Our starting design is a 63-residue minibinder that lays two helices against a sensory transduction regulator from Streptococcus.

The target sequence is: MDQINEKFQQFLSGKNFVLKKQGTDHSWIYQGKLQITEFHMVDFAIQLDKEDKEAIYQIVFTNIAYCRNLKEYSEWVTLINELNVEQAGSYYFCIDNDGKVFLRHIGIVKDDLEQLFRILTSAGEVIRQASQKIEHQFGVTVIL

The binder starts as: HETRLERFFRVKFEALQRNRGEYTIEKQRRYLVSLYHGAREKGVSSWADKILAAIEADGFPID

Predicted structure:
Amino acid sequence: MDQINEKFQQFLSGKNFVLKKQGTDHSWIYQGKLQITEFHMVDFAIQLDKEDKEAIYQIVFTNIAYCRNLKEYSEWVTLINELNVEQAGSYYFCIDNDGKVFLRHIGIVKDDLEQLFRILTSAGEVIRQASQKIEHQFGVTVIL
Amino acid sequence: HETRLERFFRVKFEALQRNRGEYTIEKQRRYLVSLYHGAREKGVSSWADKILAAIEADGFPID
Repeated sequence: MDQINEKFQQFLSGKNFVLKKQGTDHSWIYQGKLQITEFHMVDFAIQLDKEDKEAIYQIVFTNIAYCRNLKEYSEWVTLINELNVEQAGSYYFCIDNDGKVFLRHIGIVKDDLEQLFRILTSAGEVIRQASQKIEHQFGVTVIL
Repeated sequence: HETRLERFFRVKFEALQRNRGEYTIEKQRRYLVSLYHGAREKGVSSWADKILAAIEADGFPID
């Protein structure tokens, strides 16, 4: 039984917030995009566990930035740490071994679907501010 | 007519050149080289050539 995902899907429908969705054995995955600036759109995915009363979820945002010059990797790691201290709020920035920067939030939801939605939509300003600092140090790394 | 991708490179390149005095030489080099590689990656040869010309006019290395 999966009352939390059923309620979340009804909540999204009530907001006219259309997401691509896919069920798995243990969770639903909801995918969409956030426009950060005229030329920068990030992708997101919400994984929400199938539960009745309380569910673990995570939101991952991708297409944030890319370290392509490995000589700069340690500078990127230093900047990512600074962003996490100063600007990430309830999210955290990560950079993988390929230099791809992403933002993640992990939480638990019971009945406050409005808060989950605010966490999703508030990430845009967090990413916008971080992107400005990344571009100031490394230039444009996200191409249309 | 200009594609959306060509407009992206035009807007970004013109902003870089307009704001040259606001950056250190090292930042200007980093910004231009990054934009050049993006144009190469996406196959936008006209903009790759223009950005490369600006890099060479400034004497910047491409690594």

Every structure and every effect on binding here is inferred by computation, not observed in an experiment.

The binder's first helix sets Phe8 against the target's Phe39, Ile143 and Leu144, and pairs Arg7 with the target's Glu38. Its second helix follows the target from His136 to Ile143, where a helix gives way to a loop. Each trial makes substitutions in the best design so far, the current lead.

We begin with R30K/S34K. Binder Arg30 forms salt bridges with the target's Glu72 and Glu75 and contacts Gln137 and Phe138, while Ser34 hydrogen-bonds to the target backbone at Val140. Predicted affinity hardly moves, so we keep the starting design. Lys30 retains only the Glu72 bridge, and Lys34 bonds to the Phe138 backbone. New contacts elsewhere, including a bridge from binder Lys12 to target Glu135, may offset the losses.

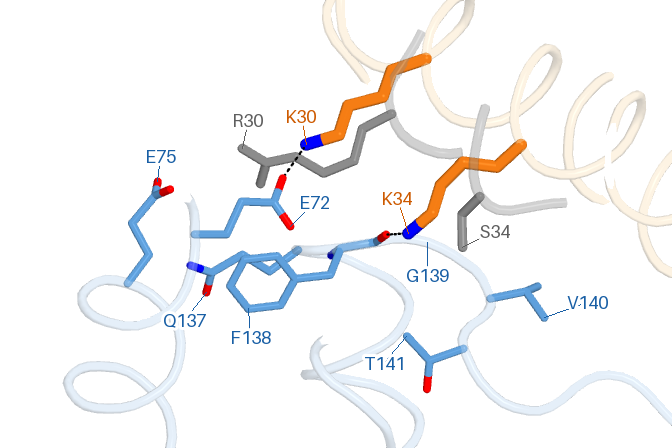
R30K/S34K, with old side chains gray, new ones orange, and target residues, including Glu72, Glu75, Phe138 and Val140, blue. These views use one predicted model apiece and draw its polar contacts as dashes; the text goes by what most predictions agree on, which may be fewer bonds.

Next comes R7N/K42I. Arg7 bridges to target Glu38 and leans on Phe39, and Lys42 rests against target Ile143. The variant is predicted to bind about as well, and the lead stays. Ile42 still meets Ile143, but Asn7 finds no lasting partner. Binder Arg4 takes over the Glu38 bridge, which may cushion the loss.

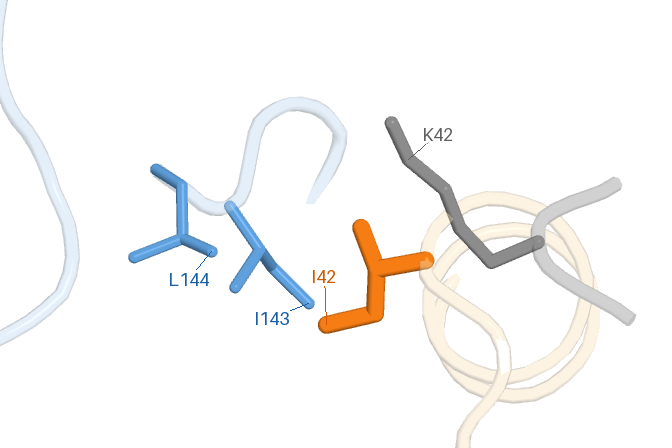
K42I beside the target's Ile143 and Leu144.

R4D changes a first-helix arginine that lies against target Leu144. Predicted affinity rises, and this becomes the current lead. Asp4 only grazes Leu144, so the contacts don't explain the gain.

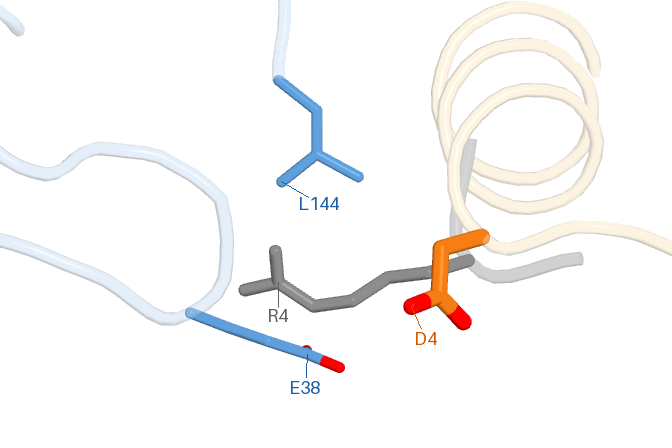
R4D with the target's Glu38 and Leu144.

Now take G38F, in the second helix, where the glycine just brushes target Ile143. Predicted affinity falls sharply, and the binder can no longer be placed reliably. A phenyl ring is probably too large for the space between this helix and the target's loop.

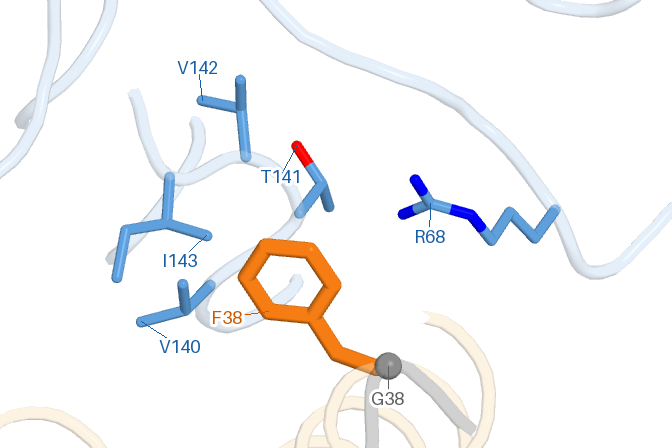
G38F near the target's Arg68 and Val140 through Ile143.

F8W/S34M alters both helices. Phe8 nestles among target Phe39, Ile143 and Leu144, and Ser34 bonds to the target's Val140 backbone. Together they are predicted to impair binding severely, leaving no dependable model of the complex. Tryptophan may overfill the hydrophobic patch, and methionine lacks serine's hydroxyl, but we can't separate the effects.

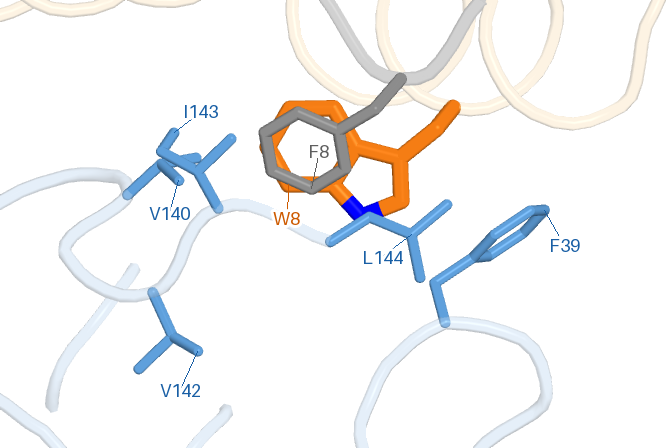
F8W among the target's Phe39, Val140, Ile143 and Leu144.

In K27Y/D63E, we replace a lysine that hydrogen-bonds to target His136 and a terminal aspartate that skims target Lys71. This design is predicted to bind worse. Its placement is uncertain, so a poor fit for tyrosine beside His136 is only a guess.

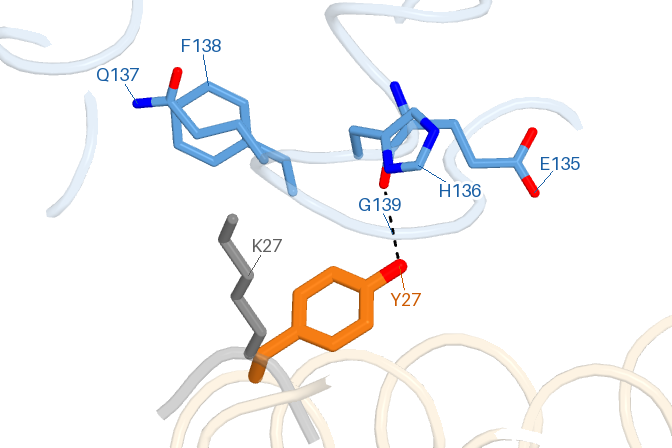
K27Y alongside target residues Glu135 through Gly139.

K27W/Y31T changes the same lysine along with Tyr31, which covers target His136, Phe138 and Gly139 and bonds to the His136 backbone. Predicted affinity falls steeply, and no convincing arrangement emerges. Threonine may be too short to cover that surface, tryptophan may crowd it, or both.

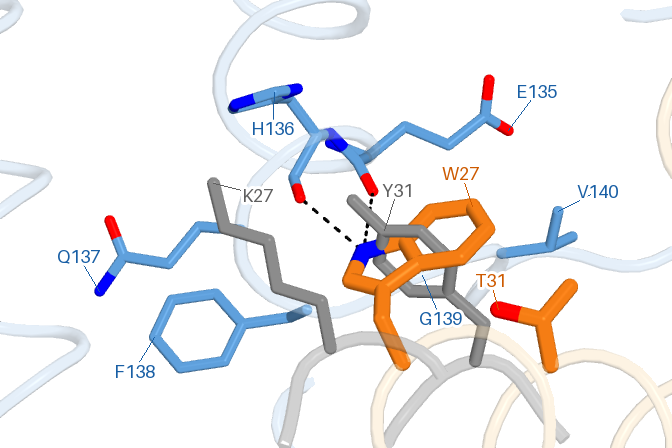
K27W/Y31T facing target residues Glu135 through Val140.

With R7L/H37D, we change the arginine that meets target Glu38 and Phe39, plus a histidine with no regular target partner. The pair is predicted to bind far worse, with no trustworthy placement. Leucine cannot form a salt bridge, and this lead has no Arg4 to step in, though the new charge at position 37 could also matter.

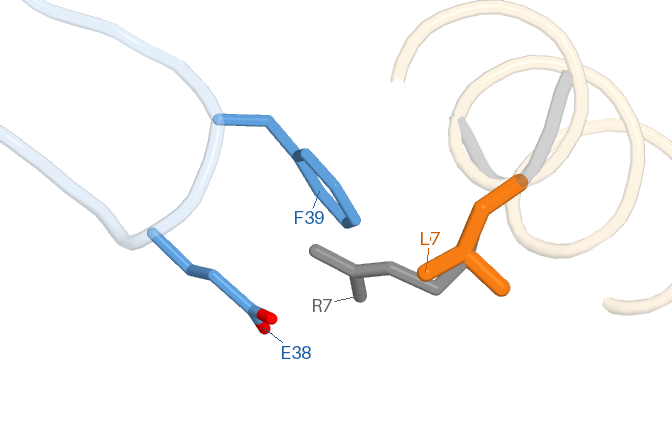
R7L laid onto the earlier design's pose, by the target's Glu38 and Phe39.

Consider K27Q/G38A, where Lys27 bonds to target His136 and Gly38 scarcely reaches target Ile143. Predicted affinity rises substantially, and both substitutions join R4D in the current lead. Gln27 keeps the His136 hydrogen bond and also lies against Gln137, while Ala38 settles onto Ile143. Binder Glu22 and Tyr23 now engage His136, and Tyr31 meets target Glu135, although it gives up its backbone bond and some first-helix packing is lost.

Glutamine plausibly suits the polar end of the target's helix. Alanine favors a helix more than glycine does, and its methyl group seems to fit where a phenyl ring could not. Since they arrive together, neither gets sole credit.

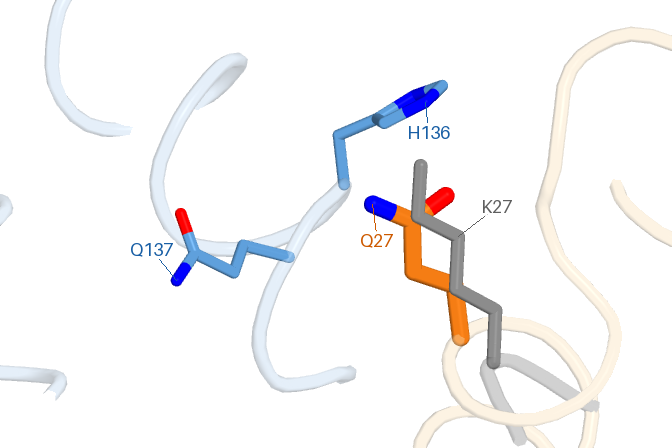
K27Q with the target's His136 and Gln137.

Y23R/R30K replaces the loop tyrosine resting on target His136 and the arginine bridging target Glu72 and Glu75. It is predicted to impair binding greatly. Arg23 makes no persistent contact, Lys30 holds only Glu72, and binder Glu22 loses its bond to His136. R30K was tolerated alongside S34K, which casts suspicion on losing the tyrosine, but that earlier pairing may have hidden a cost.

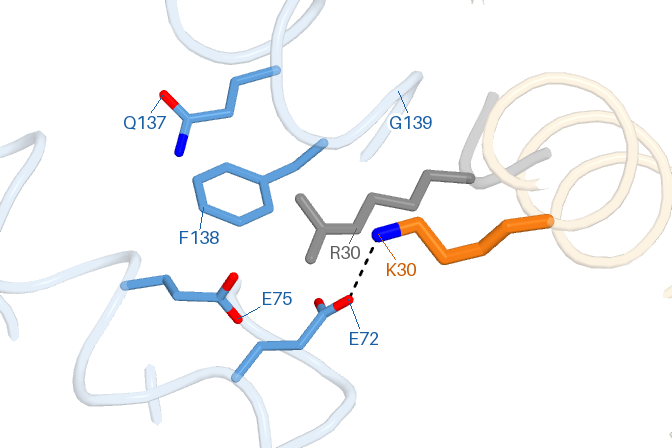
R30K near the target's Glu72, Glu75, Gln137 and Phe138.

Back on the first helix, K12F changes a lysine that, in this lead, forms a salt bridge with target Glu135. The result is a large fall in predicted affinity, with no well-defined complex. Losing the charge pair is a likely cause, though the ring's bulk could contribute.

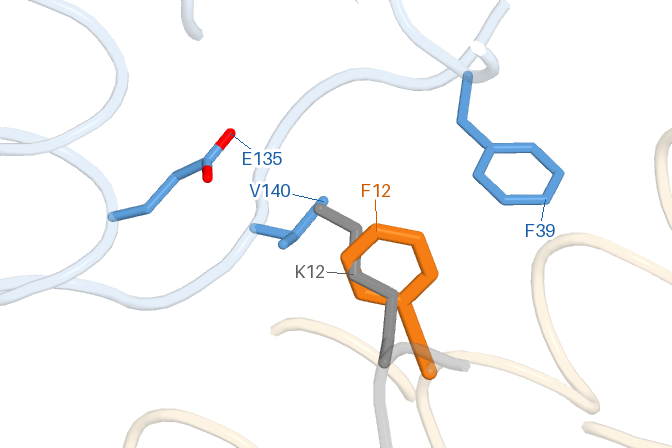
K12F with the target's Phe39, Glu135 and Val140.

R7Q is a lone substitution of the arginine touching target Glu38 and Phe39. It is predicted to bind worse. Gln7 holds on to neither residue, suggesting that a shorter, neutral side chain cannot do this job. That fits the idea that Arg4 covered for Asn7 earlier.

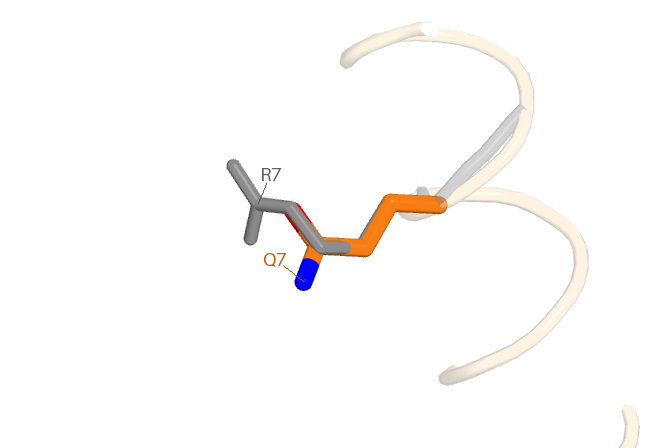
R7Q, with the old binder laid onto the new pose and no target residue near enough to draw.

L5Y enlarges a leucine in glancing contact with target Ile143 and Leu144. Predicted affinity is essentially unchanged, and we keep leucine. Tyr5 lies against Leu144 and binder Phe8 gains contact with target Val140, so added contacts need not bring a predicted benefit.

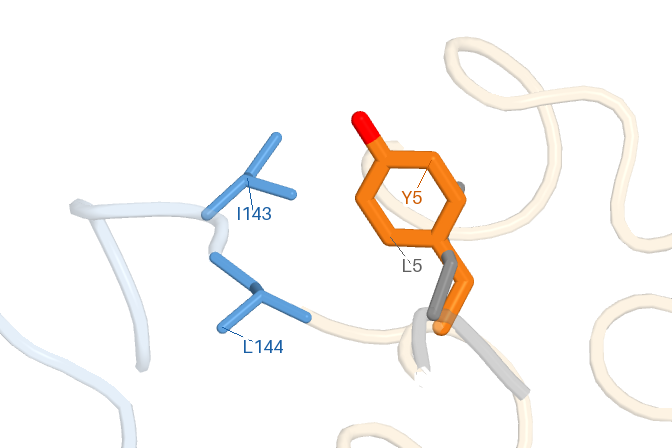
L5Y next to the target's Ile143 and Leu144.

D63T alters the binder's terminal residue, which has no stable target contact in this lead. Predicted binding stays level, and the lead stands. Thr63 makes no lasting contact either, presumably because it lies outside the interface.

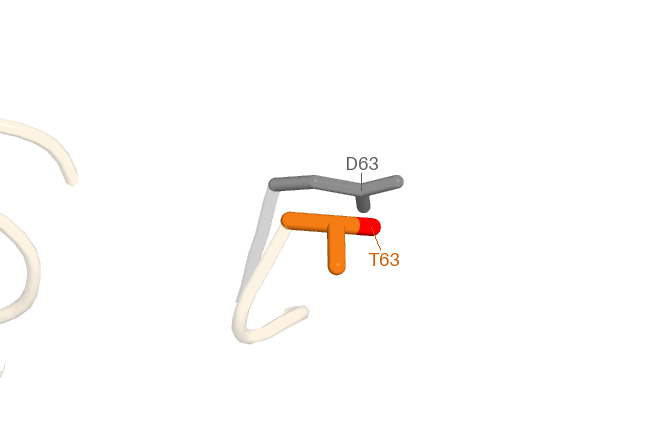
D63T, with no target residue close enough to draw.

K12L puts leucine in place of the lysine paired with target Glu135. The variant is predicted to bind much worse, and its position on the target is unresolved. With both an aromatic and an aliphatic replacement faring poorly, lost charge looks a better explanation than ring bulk.

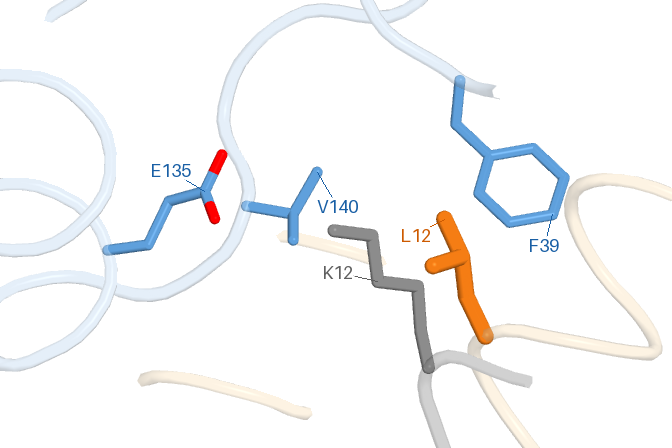
K12L with the target's Phe39, Glu135 and Val140.

R30I changes the arginine that bridges target Glu72 and Glu75, bonds to the Gln137 backbone and leans on Phe138. Predicted affinity falls markedly. Ile30 keeps only the Phe138 contact, and binder Gln27 no longer rests on Gln137. Hydrophobic contact alone apparently cannot replace the charged network.

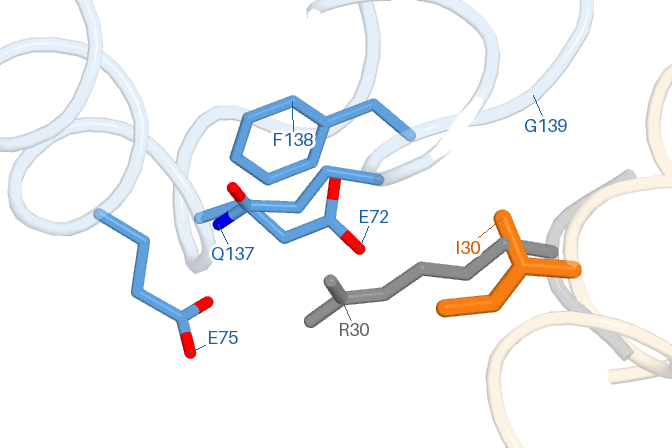
R30I among the target's Glu72, Glu75, Gln137 and Phe138.

The best design overall is therefore R4D/K27Q/G38A. It is predicted to bind far better than the start, and its interface is modelled with confidence.

Its sequence is: HETDLERFFRVKFEALQRNRGEYTIEQQRRYLVSLYHAAREKGVSSWADKILAAIEADGFPID

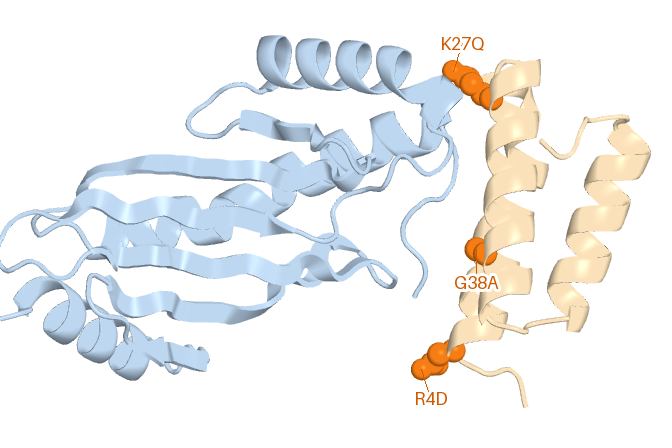
The whole final complex, with the target pale blue, the binder pale orange, and side chains that differ from the start as orange spheres.

So what does this target want? The predictions favor positive side chains facing its glutamates: binder Arg7 at Glu38, Lys12 at Glu135, and Arg30 at Glu72 and Glu75. Each neutral replacement tried alone at these positions lowers predicted affinity.

They also favor the combination of a hydrogen-bonding Gln27 beside target His136 and a small Ala38 against target Ile143, along with Asp4, for reasons that remain unclear. The best model keeps binder Phe8 on the hydrophobic patch, Tyr23 on His136, and Tyr31 and Ser34 along the target's loop, though those four were changed only in paired substitutions. The predictions argue against a bulky residue at binder position 38, hydrophobic replacements for the salt bridges and, less certainly, large aromatic rings at position 27.